# A nanobody interface with a cupredoxin domain

The starting design is a 118-residue nanobody that sits over a loop and neighbouring strands of its target, a cupredoxin domain-containing protein from Acidobacteriaceae. All structures and binding effects described here come from computation, not experiment.

Target sequence: MRFIQSAVIAAALVVLNPMSRFAQQAQVKSTVPVITIHARRYEFSPANIILKQGQQVKLVFVSDDVTHSLAVAGLGLEVRIKKNHSSEVLLTPSKAGNFEGECSIYCGAGHDRMKLGIHVEK

Starting nanobody, numbered sequentially along the chain: QVKLEESGGGLVQAGGSLRLSCAASGRPLSLYKVGWFRQTPGKERELVAAINRDGSITHYADSVKGRFTISRDNAKSTVYLQMNSLKPEDTAVYYCAARELGKSKDYWGPGTQVTVSS

The two are predicted to dock like this:
């Protein structure tokens, strides 16, 4: 009878599919805190963010004008921020403290003012 | 202190090509982001192209995008600007600049003249 195969396949796929468990874990990971940071000449917005040591976050960088980049030497982070694209970084900071990010490419005369403060709480 | 010296400028006809070099001495160029700037008399120096320390990130002014390519060879302590499809408007003195990450001082070369005749 055609009915038995349809019912068994649906139930078995849920129980026997390790990819469904990975997909469910991936759905849980979609709740990772997201911080969006806008780059424009000559600032990051927000200019300061707060992270928690050992907590994964997704940082989303968006350029409002030209291509920018960010380097945070103390966190080993360097990110290209292309115009018209979202640049995403998953970060789990291992050390608490205060870190400073700056542009890693020249972008114009006010380049020195582009700083991002990152405070990592214990 | 890093010392920069540009080379490869000269006279070229419109549509032609030149390759500029920015050679660094004194400190490893791998410590520095680098930019190519140009200046015509009576105007402010403008950014032409920029490259980060390992060359993975680049930026170009709209006026040169698709025609110019910045690159670096850190083993040779040199940054290049390949300039193709040159136009009379590209005539300028070209300077390279470098800044170490976390520092505030820019280092400049003395510049090299590029002249594009029609």
């Amino acid at each position: 009878m055609r009915f038995i195969q349809s019912a068994v396949i649906a139930a078995a796929l849920v129980v026997l599919n390790p990819m469904s468990r990975f997909a469910q874990q991936a759905q849980v990971k979609s709740t990772v805190p997201v911080i969006t940071i806008h780059a424009r000449r000559y600032e990051f917005s927000p200019a300061n963010i707060i992270l928690k040591q050992g907590q994964q976050v997704k940082l989303v960088f968006v350029s409002d004008d030209v291509t920018h980049s960010l380097a945070v030497a103390g966190l080993g982070l360097e990110v290209r921020i292309k115009k018209n694209h979202s640049s995403e970084v998953l970060l789990t900071p291992s050390k608490a403290g205060n870190f400073e990010g700056e542009c890693s490419i020249y972008c114009g005369a006010g380049h020195d003012r582009m700083k991002l403060g990152i405070h990592v709480e214990k | 202190q890093v010392k920069l010296e540009e080379s490869g400028g000269g006279l070229v006809q419109a549509g032609g090509s030149l390759r500029l070099s920015c050679a660094a001495s004194g400190r490893p160029l791998s410590l520095y982001k680098v930019g190519w700037f140009r200046q015509t008399p009576g105007k402010e120096r403008e950014l032409v192209a920029a490259i980060n320390r390992d060359g993975s990130i680049t930026h170009y002014a709209d006026s040169v995008k698709g025609r110019f390519t910045i690159s670096r060879d850190n083993a040779k302590s040199t940054v290049y600007l390949q300039m193709n499809s040159l136009k009379p408007e590209d005539t300028a003195v070209y300077y390279c600049a470098a800044r170490e990450l976390g520092k505030s001082k820019d280092y400049w070369g003395p510049g090299t003249q590029v002249t594009v005749s029609s």

The target's Tyr106 lies among binder residues Lys33, Phe37, Leu47, Ala50 and Asp106. In CDR2, Ile57 rests on target Ser69, Arg80 and Ile105, while in CDR3, Arg99 forms a salt bridge with target Asp112. Each mutant is made from, and compared with, the best design so far, called the template. Replacements are always in the binder.

## The target's Tyr106 and its surroundings

The first mutant combines isoleucine 57 to tyrosine with aspartate 106 to leucine, and scores below the template. No reliable pose emerges. Leucine cannot make the aspartate's hydrogen bond to target Tyr106, and tyrosine brings a hydroxyl into the packing around target Ile105; either could be responsible.

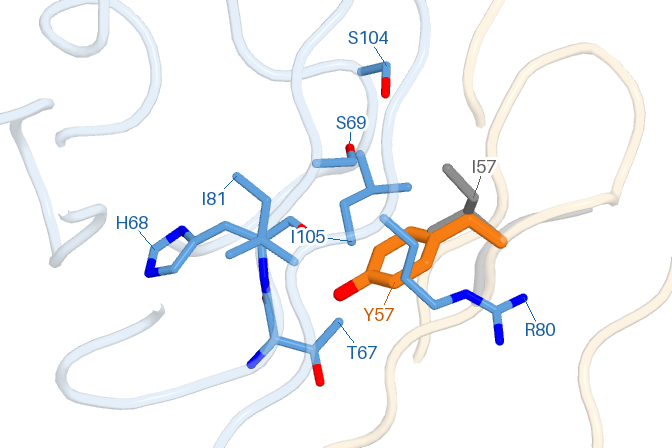
Isoleucine 57 to tyrosine, overlaid on the template's pose near target Ser69, Arg80 and Ile105, with the old side chain gray, the new one orange and target residues blue. Each close-up shows one of several predicted models, with close polar atoms joined by dashes; the text follows the consensus of the predictions, so the two can differ.

Serine 56 to arginine with aspartate 106 to phenylalanine is predicted to be harmful, and the binder's placement becomes uncertain. Ser56 only grazes target Arg80, which may repel an arginine. Phenylalanine, like leucine, offers no side-chain hydrogen bond to target Tyr106.

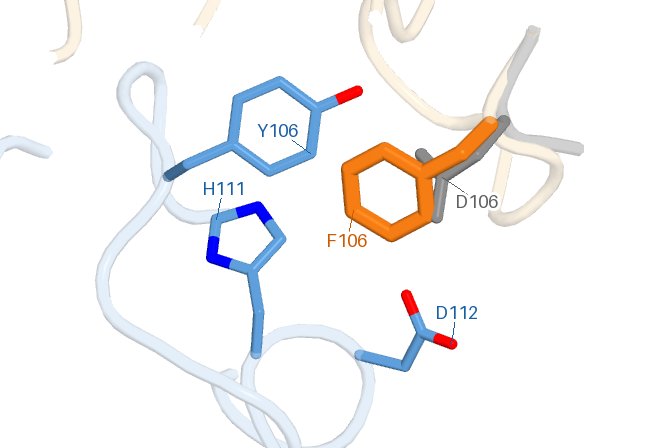
Aspartate 106 to phenylalanine, overlaid on the template's pose near target Tyr106, His111 and Asp112.

Changing glycine 35 to aspartate and arginine 99 to valine gives what is expected to be a weaker binder, with no dependable pose. Valine cannot keep the salt bridge to target Asp112. Gly35 lies at the edge of target Tyr106, where there may be little room for a charged side chain.

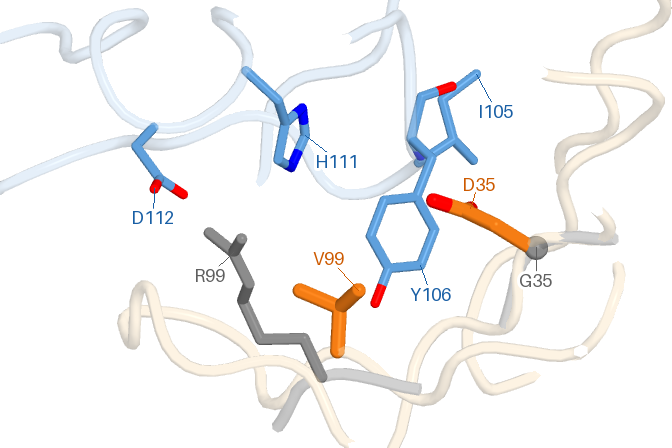
Arginine 99 to valine and glycine 35 to aspartate, overlaid on the template's pose near target Tyr106 and Asp112.

A mutant carrying asparagine 52 to glutamine, serine 56 to threonine and alanine 98 to tryptophan scores below the template. Asn52 hydrogen-bonds to target Glu78, and the Ala98 backbone to target Tyr106. Tryptophan's bulk might distort CDR3, but without a trustworthy pose the cause stays open.

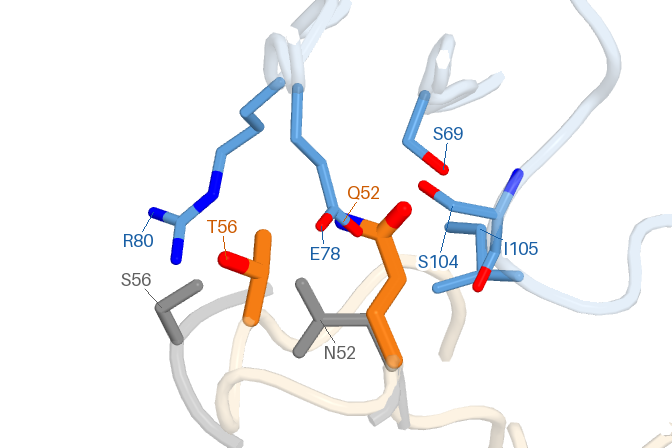
Asparagine 52 to glutamine and serine 56 to threonine, overlaid on the template's pose near target Glu78 and Arg80.

Asparagine 52 to leucine, paired with alanine 97 to leucine, is also predicted to be harmful. The complex is poorly defined. The first replacement removes a polar partner of target Glu78, and the second may crowd target Tyr106, which Ala97 just reaches.

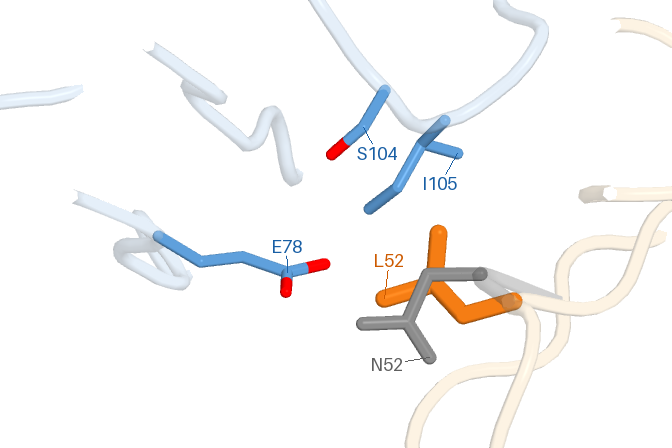
Asparagine 52 to leucine, near target Glu78, Ser104 and Ile105.

With lysine 33 to aspartate and glycine 35 to serine, the mutant scores below the template and finds no convincing pose. Lys33 lies along target Ser104, Ile105 and Tyr106, and hydrogen-bonds to His111 and the Cys103 backbone. A short, charged aspartate probably covers this surface poorly, although the serine may contribute.

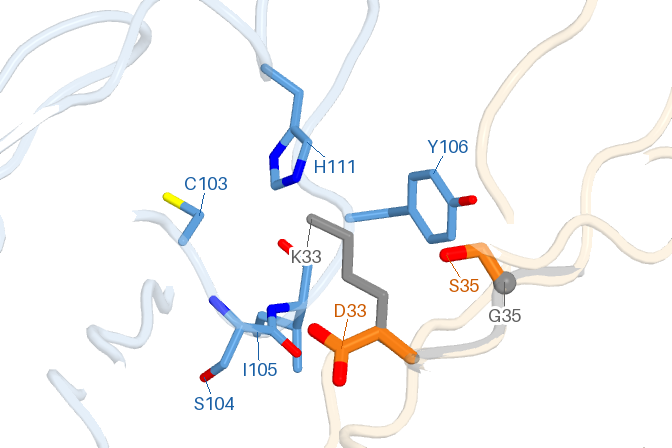
Lysine 33 to aspartate and glycine 35 to serine, overlaid on the template's pose along target Cys103 to Tyr106 and His111.

Arginine 99 to proline together with leucine 101 to tyrosine is expected to yield a weaker binder. Its position is unresolved. Proline lacks both the charge that pairs with target Asp112 and a backbone NH, while tyrosine may not fit where Leu101 meets target Ala71 and Glu102.

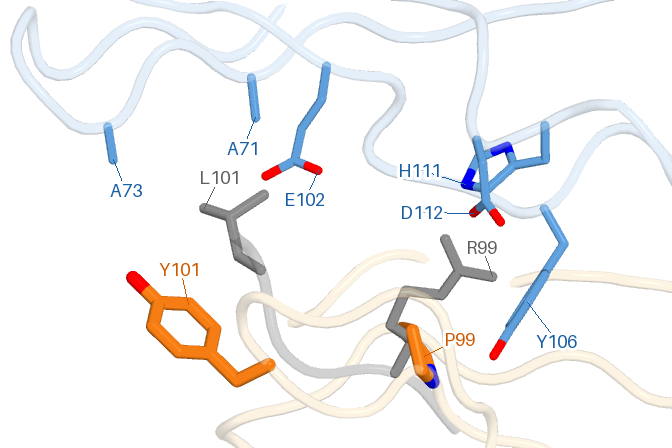
Arginine 99 to proline and leucine 101 to tyrosine, overlaid on the template's pose near target Ala71, Glu102 and Asp112.

## CDR2 and the target's Glu78 and Arg80

The mutant with serine 56 to aspartate, isoleucine 57 to leucine and alanine 97 to valine scores above the template and takes its place. Asp56 turns a glancing contact with target Arg80 into a salt bridge. Leu57 keeps target Arg80 and Ile105, exchanging Ser69 for Thr67 and Lys82, and Val97 now packs against target Tyr106. Together these gains seem to outweigh the loss of the Asn52 and Ala98 hydrogen bonds and the approach of binder Asp54 to the like-charged target Glu78.

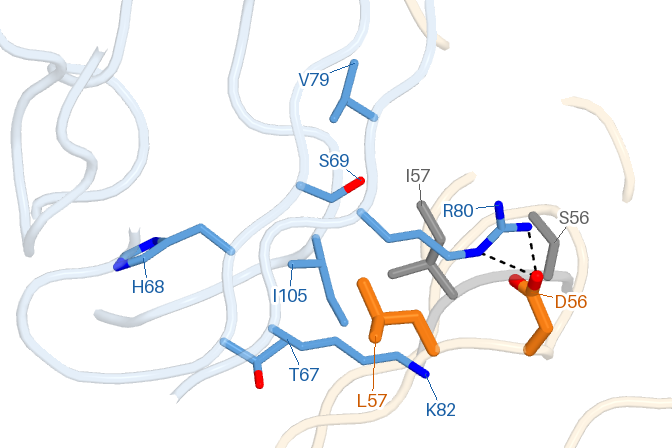
Isoleucine 57 to leucine and serine 56 to aspartate, near target Thr67, Arg80, Lys82 and Ile105.

Arginine 53 to phenylalanine, threonine 58 to phenylalanine and aspartate 106 to asparagine are jointly predicted to be very harmful. No pose is well supported. Losing Arg53 removes a salt bridge to target Glu78, and a ring replaces a threonine that only brushes target Ile105. Asparagine could still hydrogen-bond to target Tyr106, so its role is unclear.

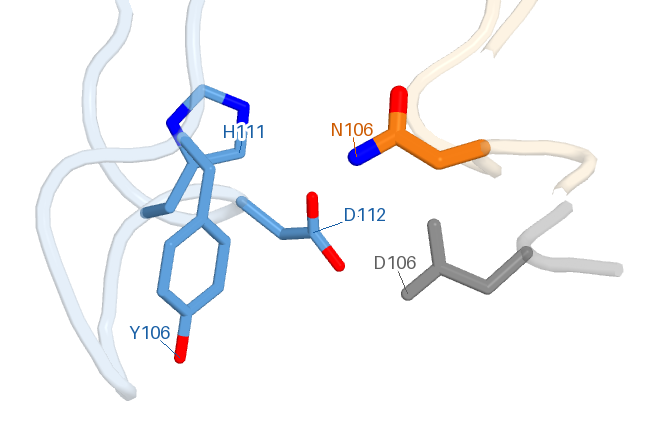
Aspartate 106 to asparagine, near target Tyr106, His111 and Asp112.

Combining glycine 35 to isoleucine, valine 97 to alanine and leucine 101 to tryptophan scores far below the template, leaving the docking uncertain. Alanine gives up valine's packing on target Tyr106, and isoleucine may crowd that ring. Tryptophan may be too large for the leucine's site on target Ala71, Ala73 and Glu102.

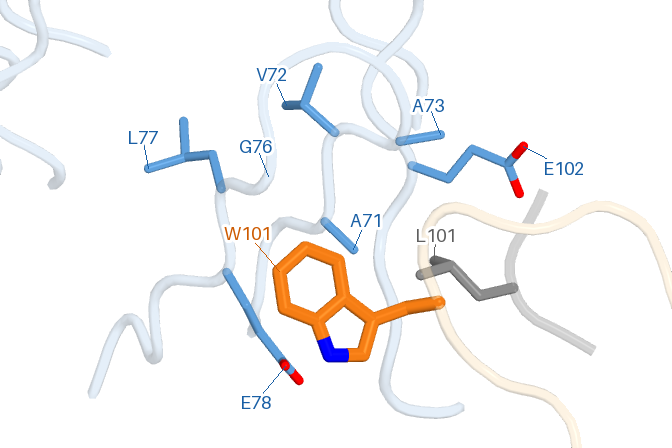
Leucine 101 to tryptophan, near target Ala71, Ala73 and Glu102.

## The target's stretch from Glu102 to Asp112

Lysine 33 to isoleucine with lysine 105 to threonine is expected to make a stronger binder, and this becomes the template. Ile33 keeps the packing on target Ser104, Ile105 and Tyr106 but loses the lysine's hydrogen bonds. Binder Leu101 gains target Ser104, while Arg99 loses its salt bridge to Asp112. Binder position 105 has no lasting contact in either form, so the gain plausibly comes from a nonpolar residue suiting this patch better than lysine or aspartate, though neither replacement is tested alone.

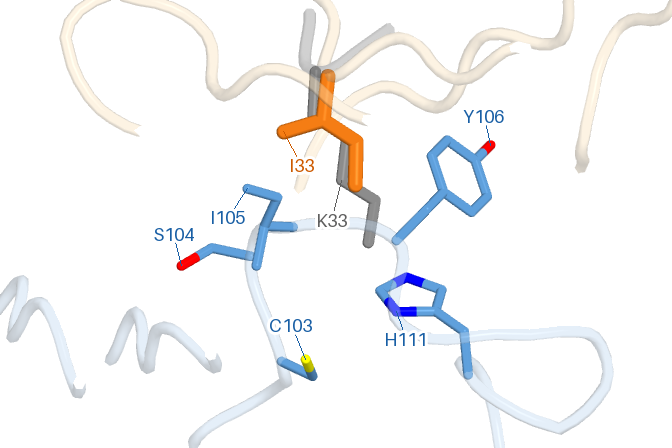
Lysine 33 to isoleucine, along target Cys103 to Tyr106 and His111.

Aspartate 54 to arginine with aspartate 106 to glutamine is predicted to be helpful, and both are carried forward. Gln106 keeps the hydrogen bond and packing with target Tyr106, without placing a negative charge near target Asp112. Binder Arg99 shifts to target Glu102 and the Cys103 backbone, and Phe37 regains Tyr106. The contacts suggest no benefit from Arg54, which has no steady partner; salt bridges from Asp54 to target Arg80 and from Arg53 to target Glu78 both disappear.

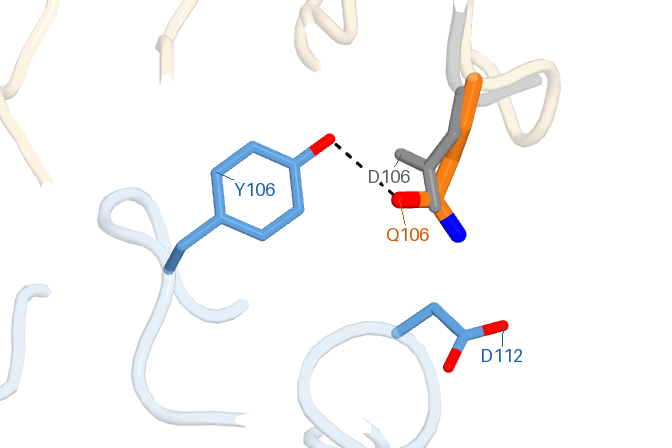
Aspartate 106 to glutamine, near target Tyr106 and Asp112.

The mutant bearing alanine 50 to proline and valine 97 to arginine is expected to be a much weaker binder, and has no settled pose. Both original residues pack on target Tyr106, and Ala50 also on Ile105. Proline may disturb the binder's strand, and arginine would push a long, charged chain into a largely nonpolar site.

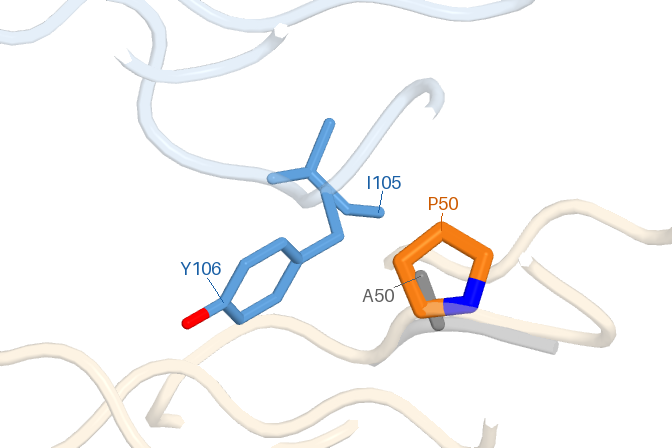
Alanine 50 to proline, overlaid on the template's pose near target Ile105 and Tyr106.

## The target's Thr67 and His111 flanks

Leucine 57 to tryptophan with arginine 99 to asparagine scores far below the template. The prediction cannot place the binder with confidence. Tryptophan may overfill the site formed by target Thr67, Arg80, Lys82 and Ile105. Asparagine is uncharged and probably too short to link target Glu102, Cys103 and His111 as arginine does.

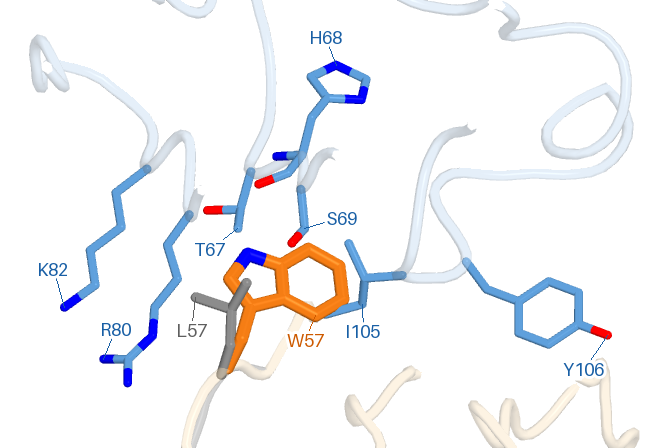
Leucine 57 to tryptophan, overlaid on the template's pose near target Thr67, Arg80, Lys82 and Ile105.

Leucine 57 to serine alongside leucine 101 to valine is predicted to be strongly harmful, again without a reliable pose. Both replacements shorten a side chain, which presumably thins the packing around target Ile105 on one side and on Glu102 and Ser104 on the other.

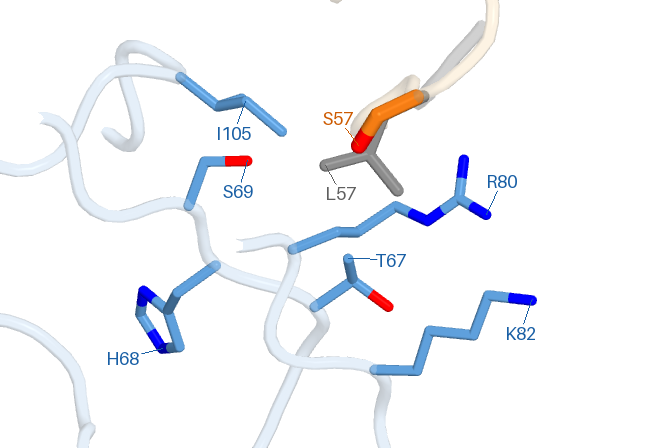
Leucine 57 to serine, near target Thr67, Arg80, Lys82 and Ile105.

With leucine 57 to phenylalanine and histidine 59 to methionine, the mutant scores above the template and succeeds it. Phe57 retains the leucine's partners and adds target Ser69, while Met59 extends from target Val66 to Thr67. Binder Asp62 also forms a salt bridge with target Lys83, and Arg99 packs on Tyr106. Fuller nonpolar coverage is a likely explanation. The earlier tyrosine mutant may have suffered from its hydroxyl or from its accompanying replacement.

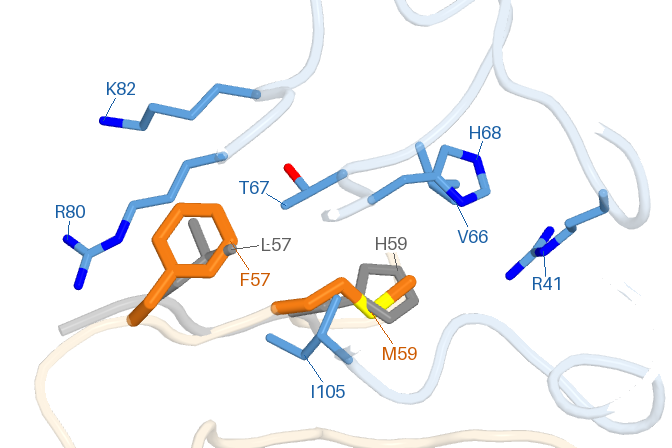
Leucine 57 to phenylalanine and histidine 59 to methionine, near target Val66, Thr67, Arg80 and Ile105.

Threonine 58 to leucine with arginine 99 to threonine is expected to give a far weaker binder. Position 58 stays marginal to the interface. Thr99 hydrogen-bonds to target Tyr106 but loses the arginine's links to Glu102, Cys103 and His111, and binder Gln106 lets go of Tyr106. The loss of this network probably accounts for the decline.

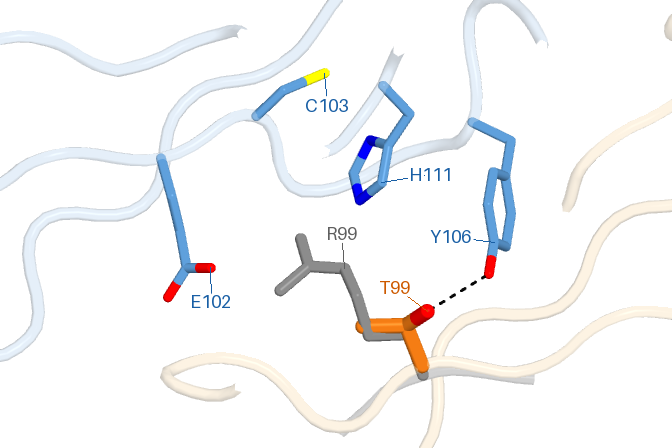
Arginine 99 to threonine, near target Glu102, Cys103, Tyr106 and His111.

## What the target asks of a binder

The best design is the template that acquired Phe57 and Met59. It also carries Ile33, Arg54, Asp56, Val97, Thr105 and Gln106, and scores far above the start, with a confidently predicted interface.

Final sequence: QVKLEESGGGLVQAGGSLRLSCAASGRPLSLYIVGWFRQTPGKERELVAAINRRGDFTMYADSVKGRFTISRDNAKSTVYLQMNSLKPEDTAVYYCVARELGKSTQYWGPGTQVTVSS

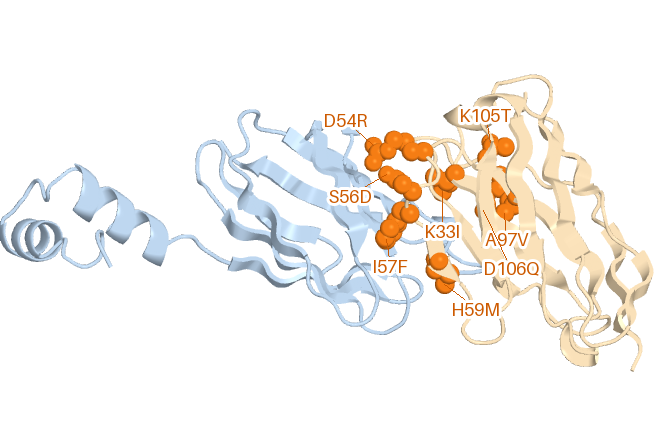
The final complex, with the target pale blue, the binder pale orange and side chains that differ from the start as orange spheres.

Because every mutant combines replacements, individual preferences remain inferences. The predictions favor a nonpolar enclosure for target Ile105 and Tyr106, built from binder Ile33, Phe37, Leu47, Ala50 and Val97, with Gln106 supplying a neutral hydrogen-bonding partner for the tyrosine. On one flank they favor Phe57 and Met59 across target Val66, Thr67 and Ser69, and an acidic residue at 56 facing target Arg80. On the other they favor the long, positive Arg99 reaching target Glu102, Cys103 and His111, with a medium-sized nonpolar residue such as leucine at 101.

The changes to avoid are those found only in lower-scoring mutants: replacing Arg99 or Leu101, adding a side chain at Gly35, or putting aspartate at 33, proline at 50, leucine or arginine at 97, serine, tyrosine or tryptophan at 57, or a nonpolar side chain at 106.